The target is the putative arsenical resistance operon repressor ArsR2 from Halobacterium salinarum.

Target sequence: MVQDATADGVMDASDACCAPPGNVDSDAMATDLQVLSAMGNDTRYELLRRIANADDGVCVCDLEATVGVSQSAVSQALSRLYTAGLVTRRKEGSWRYYEPTETTEVLLETLDDLRGNHE

Starting antibody Fv, numbered sequentially along each chain: VH: QVQLVQSGAEVKKPGASVKVSCKASGYTFTSYAINWVRQAPRQGLEWMGMILPLLGITRYAQKFKDRVTMTRDTSTSTVYMELSSLRSEDTAVYYCARRSGPSAYGPFEYWGQGTLVTVSS VL: DIVMTQTPLSLSVTPGQPASISCRSSESLQGRGRRRRLYWYLHKPGQPPQLLIYLVSNRASGVPDRFSGSGSGTDFTLKISRVEAEDVGVYYCMQIRLLRATFGGGTKVEIK

A model of the two together, with the target as the first chain:
């Protein structure tokens, strides 16, 4: 929230009710938000889990067959995940395959650990 | 061009700690884990752990988890591996390594030049 | 942690003869959204490990076709159809599961 600053544009530290907030690395924040926002959607998250849980790379046609949204929505979701660095793709003949990145494995394992989902 | 450049050789006494650096260049530093592998004469190759610079998340081999700490500095594209309570059997060449590509299925392909750590009285 | 057991510990091979190295994992490397993350490396003193085979059976770029990998489940094999002098070194299998890697104990290959 942007508050009116003093005439000099500097907030007086004596007006703070507690310790000043810590600094933020703006480059790290941008990278983190790109990744987290890509995961923060029902279709994208489901596709990500299906790709990460597969035994090998997943053909785009198999992904389209398993989710209940249009082929164009699947394509857009996969492109978003790819741009965020959560999946990678390769061609093998005329088929495209999707594989998880290390970032995806770290994040999904962390979520599983937080849930205690180890059975 | 992907490069991993490690700090120089070190000689340590038992009970001390060593901190080895690995400076990365030629790729998006935060997107790839850096793995640490050592080669000890009697133990062969041993994976020690990894750090993904995104969020600073680490995974350590059970053998080392109580003695190893891995950190990163994103501003310098550098990771560090610190091994404490050194013993003579920790004498080894320590390597940092990165996978071949963005896929989690990729092998370790890019290696640092290695750092010899010698632990002797 | 998954344990990788290699046999034999050493091989002494007449040049031009075949060699076979076995790697056994303590758990199946299939299932749980993970399959075929099994790799073979050659390590020579003074050099970083050199990738030979990735994902069980795929030769890395520049690796001669005399090297081949196979296997499934818990049992994996590296074969060298004709051992040459440049093949001397210590061979390691490695698996990766949930970002954790484990190397086998190594197999030293020497020329008779």
């Amino acid at each position: 929230m942007v508050q009116d600053a003093t005439a000099d544009g500097v907030m007086d530290a004596s007006d703070a009710c507690c310790a000043p907030p810590g600094n933020v690395d703006s480059d790290a924040m941008a990278t983190d938000l790109q990744v987290l926002s890509a995961m923060g959607n029902d279709t994208r998250y489901e596709l990500l889990r299906r790709i990460a849980n597969a035994d090998d790379g997943v053909c785009v046609c198999d992904l389209e067959a398993t989710v209940g949204v249009s082929q164009s929505a699947v394509s857009q979701a996969l492109s978003r995940l790819y741009t965020a660095g959560l999946v990678t793709r390769r061609k093998e003949g005329s088929w495209r395959y999707y594989e998880p990145t290390e970032t995806t494995e770290v994040l999904l394992e962390t979520l599983d650990d937080l849930r205690g989902n180890h059975e | 061009q992907v490069q991993l450049v490690q700090s120089g050789a070190e000689v340590k006494k038992p009970g001390a700690s060593v901190k080895v650096s690995c400076k990365a260049s030629g790729y998006t530093f935060t997107s790839y884990a850096i793995n640490w592998v050592r080669q000890a004469p009697r133990q062969g190759l041993e994976w020690m752990g990894m750090i993904l610079p995104l969020l600073g998340i680490t995974r350590y081999a059970q053998k080392f988890k109580d003695r190893v700490t891995m950190t990163r500095d994103t501003s310098t594209s550098t990771v560090y591996m610190e091994l404490s309570s050194l013993r003579s059997e920790d004498t080894a060449v320590y390597y940092c390594a990165r996978r071949s590509g963005p896929s989690a299925y990729g092998p370790f392909e890019y290696w640092g030049q290695g750092t010899l750590v010698t632990v002797s009285s | 942690d998954i344990v990788m057991t290699q046999t034999p510990l050493s091989l002494s091979v007449t040049p031009g003869q075949p060699a076979s190295i076995s790697c056994r994992s303590s758990e199946s490397l299939q299932g749980r959204g993970r399959r075929r993350r099994l790799y073979w490396y050659l390590h020579k003193p003074g050099q970083p490990p050199q990738l030979l085979i990735y994902l069980v059976s795929n030769r890395a770029s520049g690796v001669p076709d005399r090297f081949s990998g196979s296997g499934s489940g818990t049992d994996f094999t590296l074969k060298i159809s004709r051992v040459e002098a440049e093949d001397v070194g210590v061979y390691y299998c490695m698996q990766i599961r949930l970002l954790r890697a484990t190397f086998g104990g190594g197999t030293k290959v020497e020329i008779k």

All structures and binding effects here are computational predictions, not experimental measurements.

The first variant changes heavy-chain serine 103 to threonine and alanine 104 to serine in CDR-H3. Ser103 hydrogen-bonds to target Glu99, while Ala104 bonds backbone to backbone with target Pro100 and rests against Pro100, Thr101 and Glu105. The pair seems to diminish predicted affinity and is dropped. Both hydrogen bonds survive and Ser104 adds one to target Glu105, but its packing against Pro100 and Thr101 disappears, a loss that may outweigh the new bond.

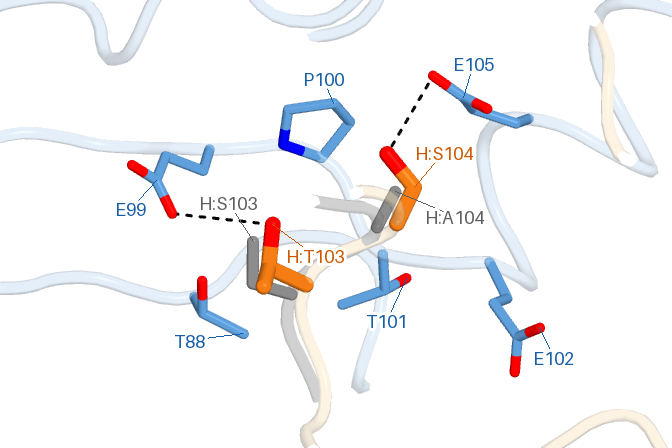
Heavy-chain serine 103 to threonine and alanine 104 to serine near target Glu99, Pro100 and Glu105, with old side chains gray, new ones orange and target residues blue. Each close-up shows one of several predicted models, with close polar atoms joined by dashes; a bond that most other predictions lack is treated as absent in the text.

The next variant changes heavy-chain leucine 55 to phenylalanine in CDR-H2 and light-chain arginine 100 to proline in CDR-L3. Leu55 only grazes target Asp32 and Leu107, and Arg100 has no lasting contact. Owing to these substitutions, the modelled complex strengthens, and this becomes the parent sequence. Phe55 settles against target Asp32, Leu36 and Leu107, while light-chain Pro100 remains unengaged. The larger ring plausibly covers this helical surface better, although this variant cannot separate the two changes.

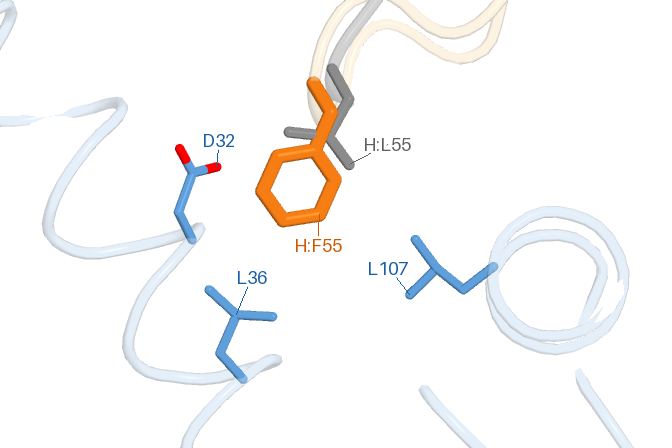
Heavy-chain leucine 55 to phenylalanine, beside target Asp32, Leu36 and Leu107.

Light-chain leucine 98 to glycine removes a CDR-L3 side chain that brushes target Glu119. Carrying it, the variant is predicted to bind much like the parent sequence, which is retained. Gly98 has no stable contact, suggesting that the leucine contributes little.

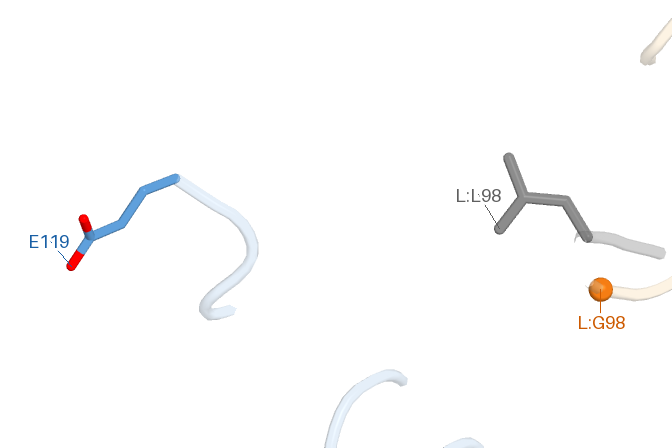
Light-chain leucine 98 to glycine, beside target Glu119.

Light-chain leucine 98 to glycine is then paired with leucine 99 to glycine, at a neighboring position with no persistent contact in this parent sequence. The pair seems to leave computed affinity intact and is not kept. Neither glycine engages the target, so both leucines appear dispensable here.

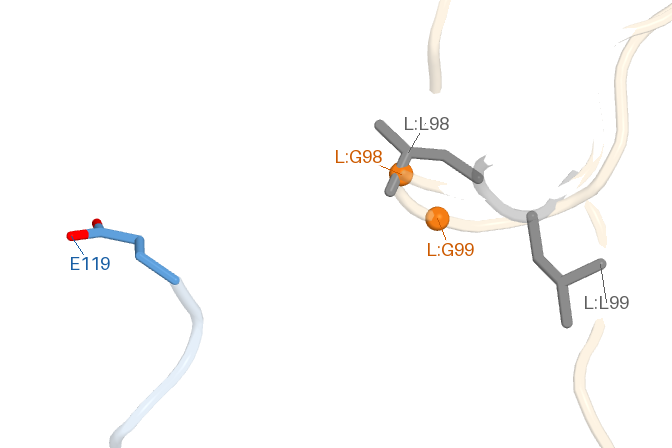
Light-chain leucines 98 and 99 to glycine, beside target Glu119.

Heavy-chain serine 103 to phenylalanine and alanine 104 to isoleucine enlarge the residues that meet target Glu99, Pro100 and Glu105. Owing to these substitutions, the modelled complex weakens greatly, and the parent sequence stands. Phe103 leans on target Thr88 but gives up the Glu99 hydrogen bond, while Ile104 keeps alanine's contacts. Either the missing hydroxyl or the added bulk could be responsible.

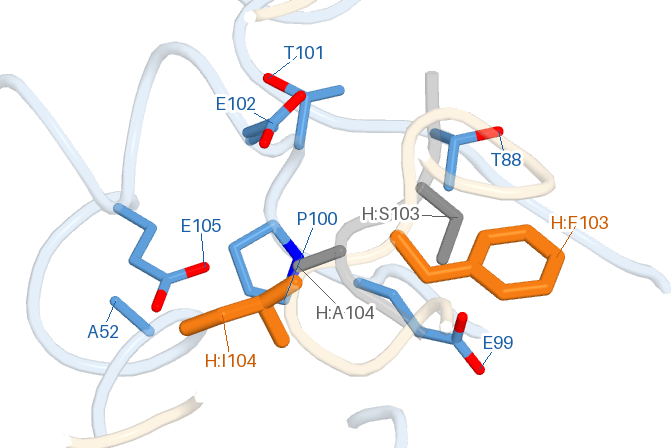
Heavy-chain serine 103 to phenylalanine and alanine 104 to isoleucine, near target Thr88, Glu99, Pro100 and Glu105.

Light-chain glutamine 30 to arginine adds charge at a CDR-L1 position with no regular target partner. Carrying it, the variant is expected to bind no differently, and it is set aside. Arg30 finds no partner either. Light-chain Arg32 gains hydrogen bonds to the target backbone, perhaps offset by bonds lost elsewhere.

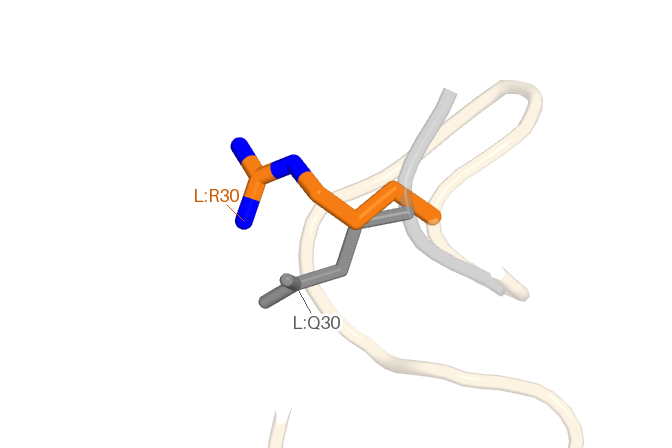
Light-chain glutamine 30 to arginine, with no target residue close enough to show.

Heavy-chain threonine 30 to serine trims a CDR-H1 residue that skims target Thr31. It seems to enhance predicted affinity slightly and enters the parent sequence. Ser30 touches Thr31 just as lightly, so local contacts do not explain the gain. Elsewhere, light-chain Arg35 gains a salt bridge to target Glu99 as other contacts lapse.

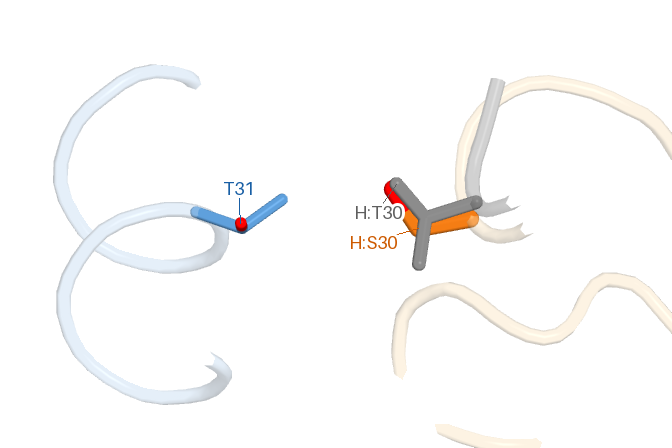
Heavy-chain threonine 30 to serine, beside target Thr31.

Heavy-chain phenylalanine 55 to leucine removes the ring lying against target Asp32, Leu36 and Leu107. Owing to this reversion, the modelled complex weakens, so Phe55 stays. Leucine scarcely reaches those residues. Because light-chain Pro100 is still present, this isolates a benefit from phenylalanine, probably through fuller packing.

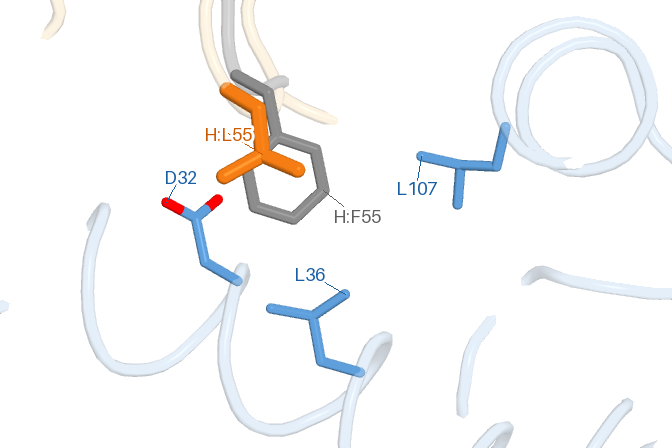
Heavy-chain phenylalanine 55 to leucine, beside target Asp32, Leu36 and Leu107.

Another variant combines heavy-chain proline 102 to phenylalanine in CDR-H3 with light-chain glycine 33 to arginine in CDR-L1. Pro102 rests on target Thr88 and shares a backbone hydrogen bond with Glu102, as Gly33 does with target Asp55. Carrying both, the variant is predicted to be a much weaker binder and is dropped. Phe102 adds contacts with target Gly85 and Thr101, and Arg33 with target Asn53, but light-chain Arg35 loses its salt bridge to target Asp56. Proline and glycine have distinctive backbone preferences, so replacing either may strain its loop.

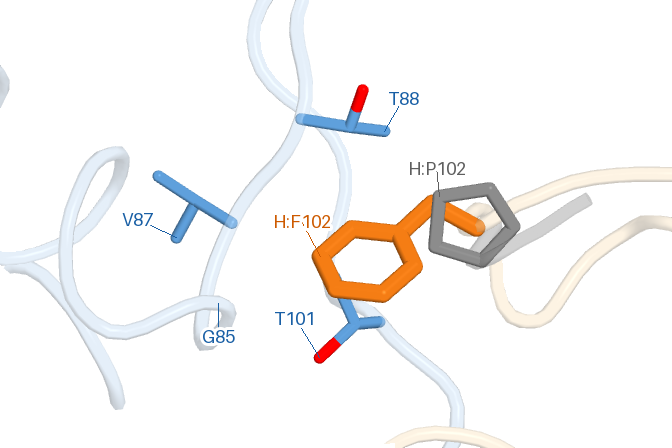
Heavy-chain proline 102 to phenylalanine, near target Gly85, Thr88 and Thr101.

Light-chain glutamine 30 to arginine and leucine 98 to glycine now come together, at positions that both lack stable contacts. The pair seems to enhance predicted affinity and is carried forward. Arg30 forms a salt bridge with target Glu105 and a hydrogen bond to the Ala52 backbone, while Gly98 stays unengaged. Neither substitution helps alone in the earlier parent sequence, so the gain may depend on their combination or on heavy-chain Ser30.

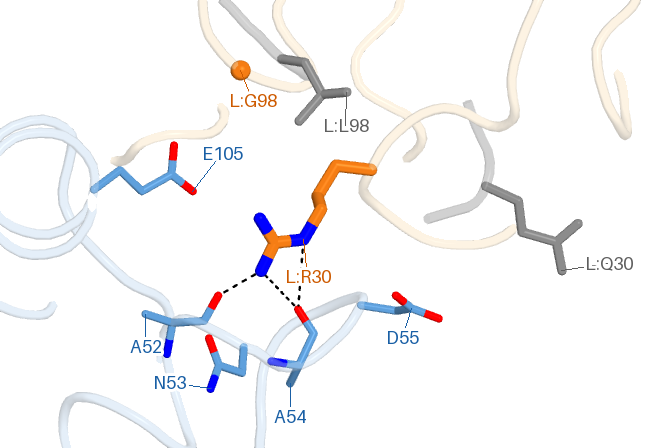
Light-chain glutamine 30 to arginine and leucine 98 to glycine, with the old binder overlaid on the new pose and target Ala52, Asp55 and Glu105 shown.

Heavy-chain alanine 33 to arginine lengthens a CDR-H1 residue that sits against target Glu102 and bonds to it through its own backbone. Owing to this substitution, the modelled complex weakens sharply, and alanine stays. Arg33 forms salt bridges with target Glu102 and Glu105, but the backbone bond goes, as does packing by heavy-chain Leu52 on target Thr103 and heavy-chain Pro102 on target Thr88. The site probably lacks room for arginine, however suitable its charge.

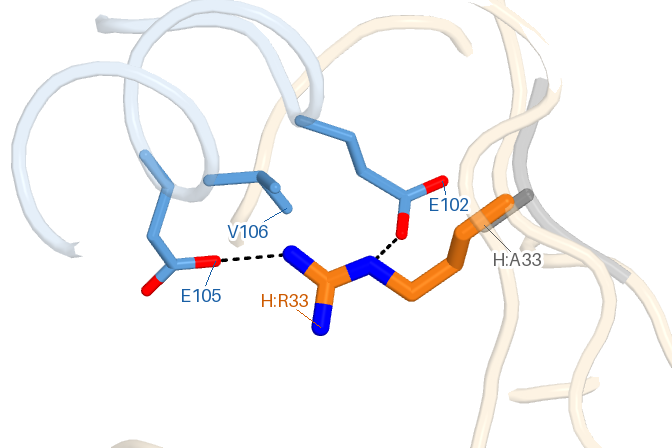
Heavy-chain alanine 33 to arginine, near target Glu102, Glu105 and Val106.

Heavy-chain glycine 106 to threonine alters a CDR-H3 position with no sustained contact. Carrying it, the variant is predicted to be a slightly stronger binder and becomes the parent sequence. Thr106 does not engage the target either, but heavy-chain Ser103 now rests on target Thr88, possibly because the loop is less flexible.

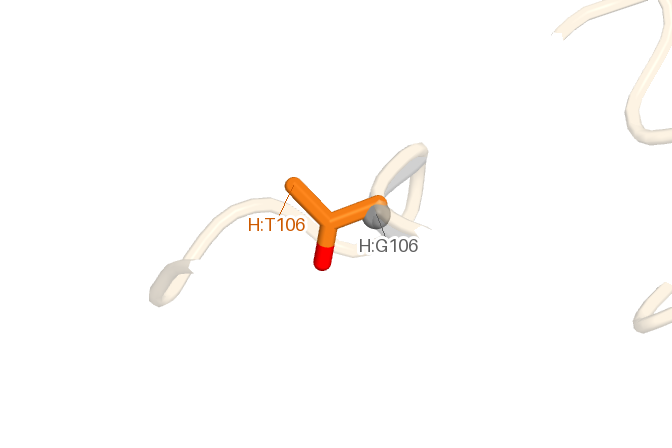
Heavy-chain glycine 106 to threonine, with no target residue near enough to draw.

Heavy-chain phenylalanine 55 to aspartate puts an acid where the ring meets target Asp32, Leu36 and Leu107. It seems to diminish computed affinity severely and is rejected. The packing vanishes, and the new carboxylate lies near target Asp32, likely adding repulsion to the loss of hydrophobic contact.

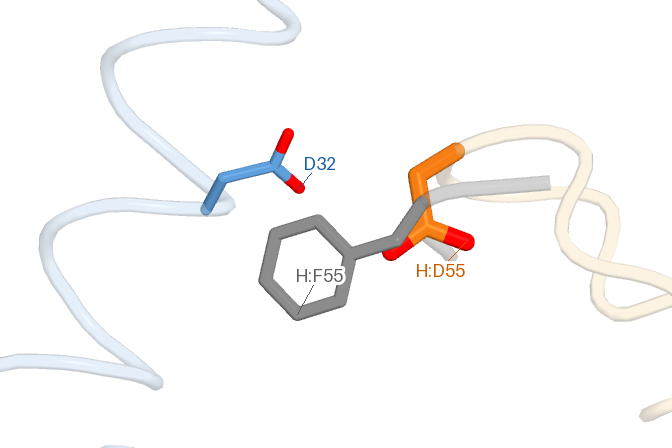
Heavy-chain phenylalanine 55 to aspartate beside target Asp32, with the old binder overlaid on the new pose.

Heavy-chain serine 31 to glutamine in CDR-H1 accompanies light-chain leucine 99 to arginine. Ser31 lightly touches target Thr103, and Leu99 grazes target Val106 and Glu109. With these substitutions, the modelled complex stays about as strong, and neither is kept. The Gln31 backbone bonds to target Thr103, and Arg99 bonds to target Glu109 and His118. These polar contacts may only repay the cost of displacing water.

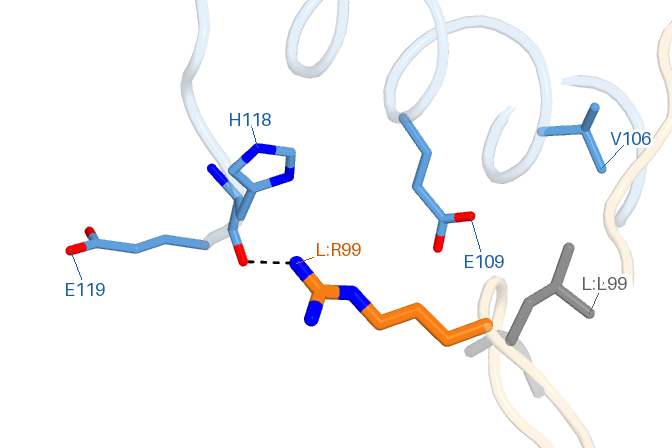
Light-chain leucine 99 to arginine, near target Val106, Glu109 and His118.

Light-chain arginine 32 to tyrosine replaces a CDR-L1 residue that lies against target Asp55 and Asp56 and forms a salt bridge with the former. Carrying it, the variant is expected to match the parent sequence, which stands. Tyr32 still packs against Asp55 and makes a backbone hydrogen bond to it, which may compensate for the lost bridge.

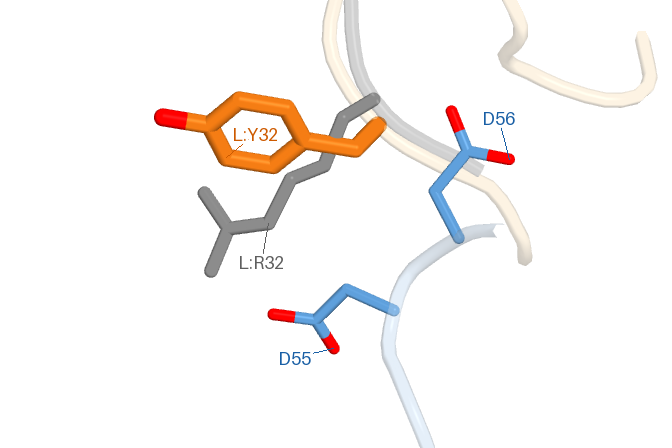
Light-chain arginine 32 to tyrosine, beside target Asp55 and Asp56.

Heavy-chain serine 103 to histidine is paired with light-chain arginine 35 to tyrosine in CDR-L1. Ser103 contacts target Thr88 and Glu99, while Arg35 forms salt bridges with target Asp56 and Glu99, close to the like-charged Arg90. The pair seems to diminish predicted affinity greatly and is dropped. His103 loses the Glu99 hydrogen bond, and Tyr35 gains one but forfeits both salt bridges. Poorer pairing with these acids is a likely cause, though neither substitution can be singled out.

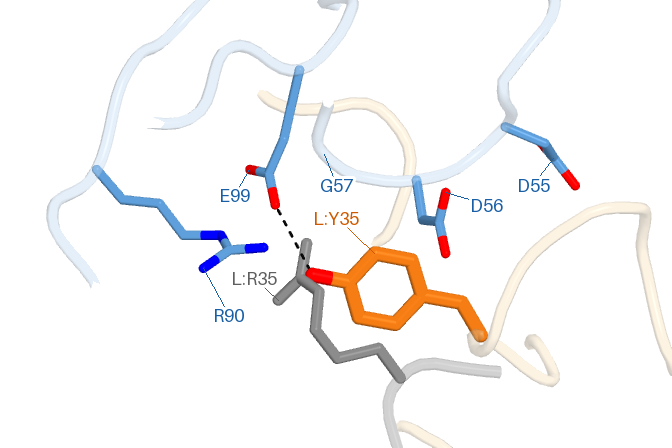
Light-chain arginine 35 to tyrosine, near target Asp56, Arg90 and Glu99.

The best design carries heavy-chain Ser30, Phe55 and Thr106 with light-chain Arg30, Gly98 and Pro100. It is predicted to bind far better than the starting antibody, and its interface is modelled with confidence.

Final sequence: VH: QVQLVQSGAEVKKPGASVKVSCKASGYTFSSYAINWVRQAPRQGLEWMGMILPLFGITRYAQKFKDRVTMTRDTSTSTVYMELSSLRSEDTAVYYCARRSGPSAYTPFEYWGQGTLVTVSS VL: DIVMTQTPLSLSVTPGQPASISCRSSESLRGRGRRRRLYWYLHKPGQPPQLLIYLVSNRASGVPDRFSGSGSGTDFTLKISRVEAEDVGVYYCMQIRGLPATFGGGTKVEIK

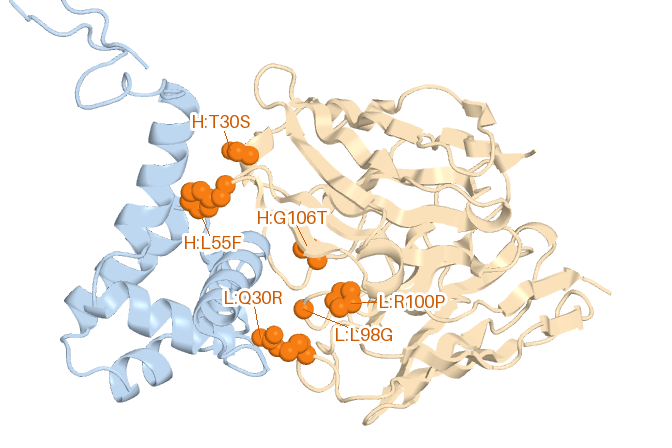
The whole final complex, with the target pale blue, the binder pale orange and side chains that differ from the start as orange spheres.

Against ArsR2, the predictions favor hydrophobic side chains on the helical surface and basic ones around the exposed acids. Heavy-chain Met50, Leu52, Leu54, Phe55 and Ile57 cover the patch around target Val35, Leu36, Val106 and Leu107. Heavy-chain position 55 shows the clearest preference, for phenylalanine over leucine and strongly over aspartate. Light-chain Arg30, Arg32, Arg35 and Arg37 pair with the acidic group of target Asp55, Asp56, Glu99 and Glu105, although tyrosine can replace Arg32. Heavy-chain Arg99 and Arg59 pair with target Glu102 and Asp113, respectively.

Along target Glu99 to Glu102, the predictions favor compact residues that preserve close hydrogen bonds: heavy-chain Ala33, Pro102, Ser103 and Ala104, the last three tested only in paired substitutions. Light-chain positions 98 and 99 tolerate change. The models argue against an acid facing target Asp32 and against bulk at the compact positions, even when the larger side chain adds contacts or salt bridges.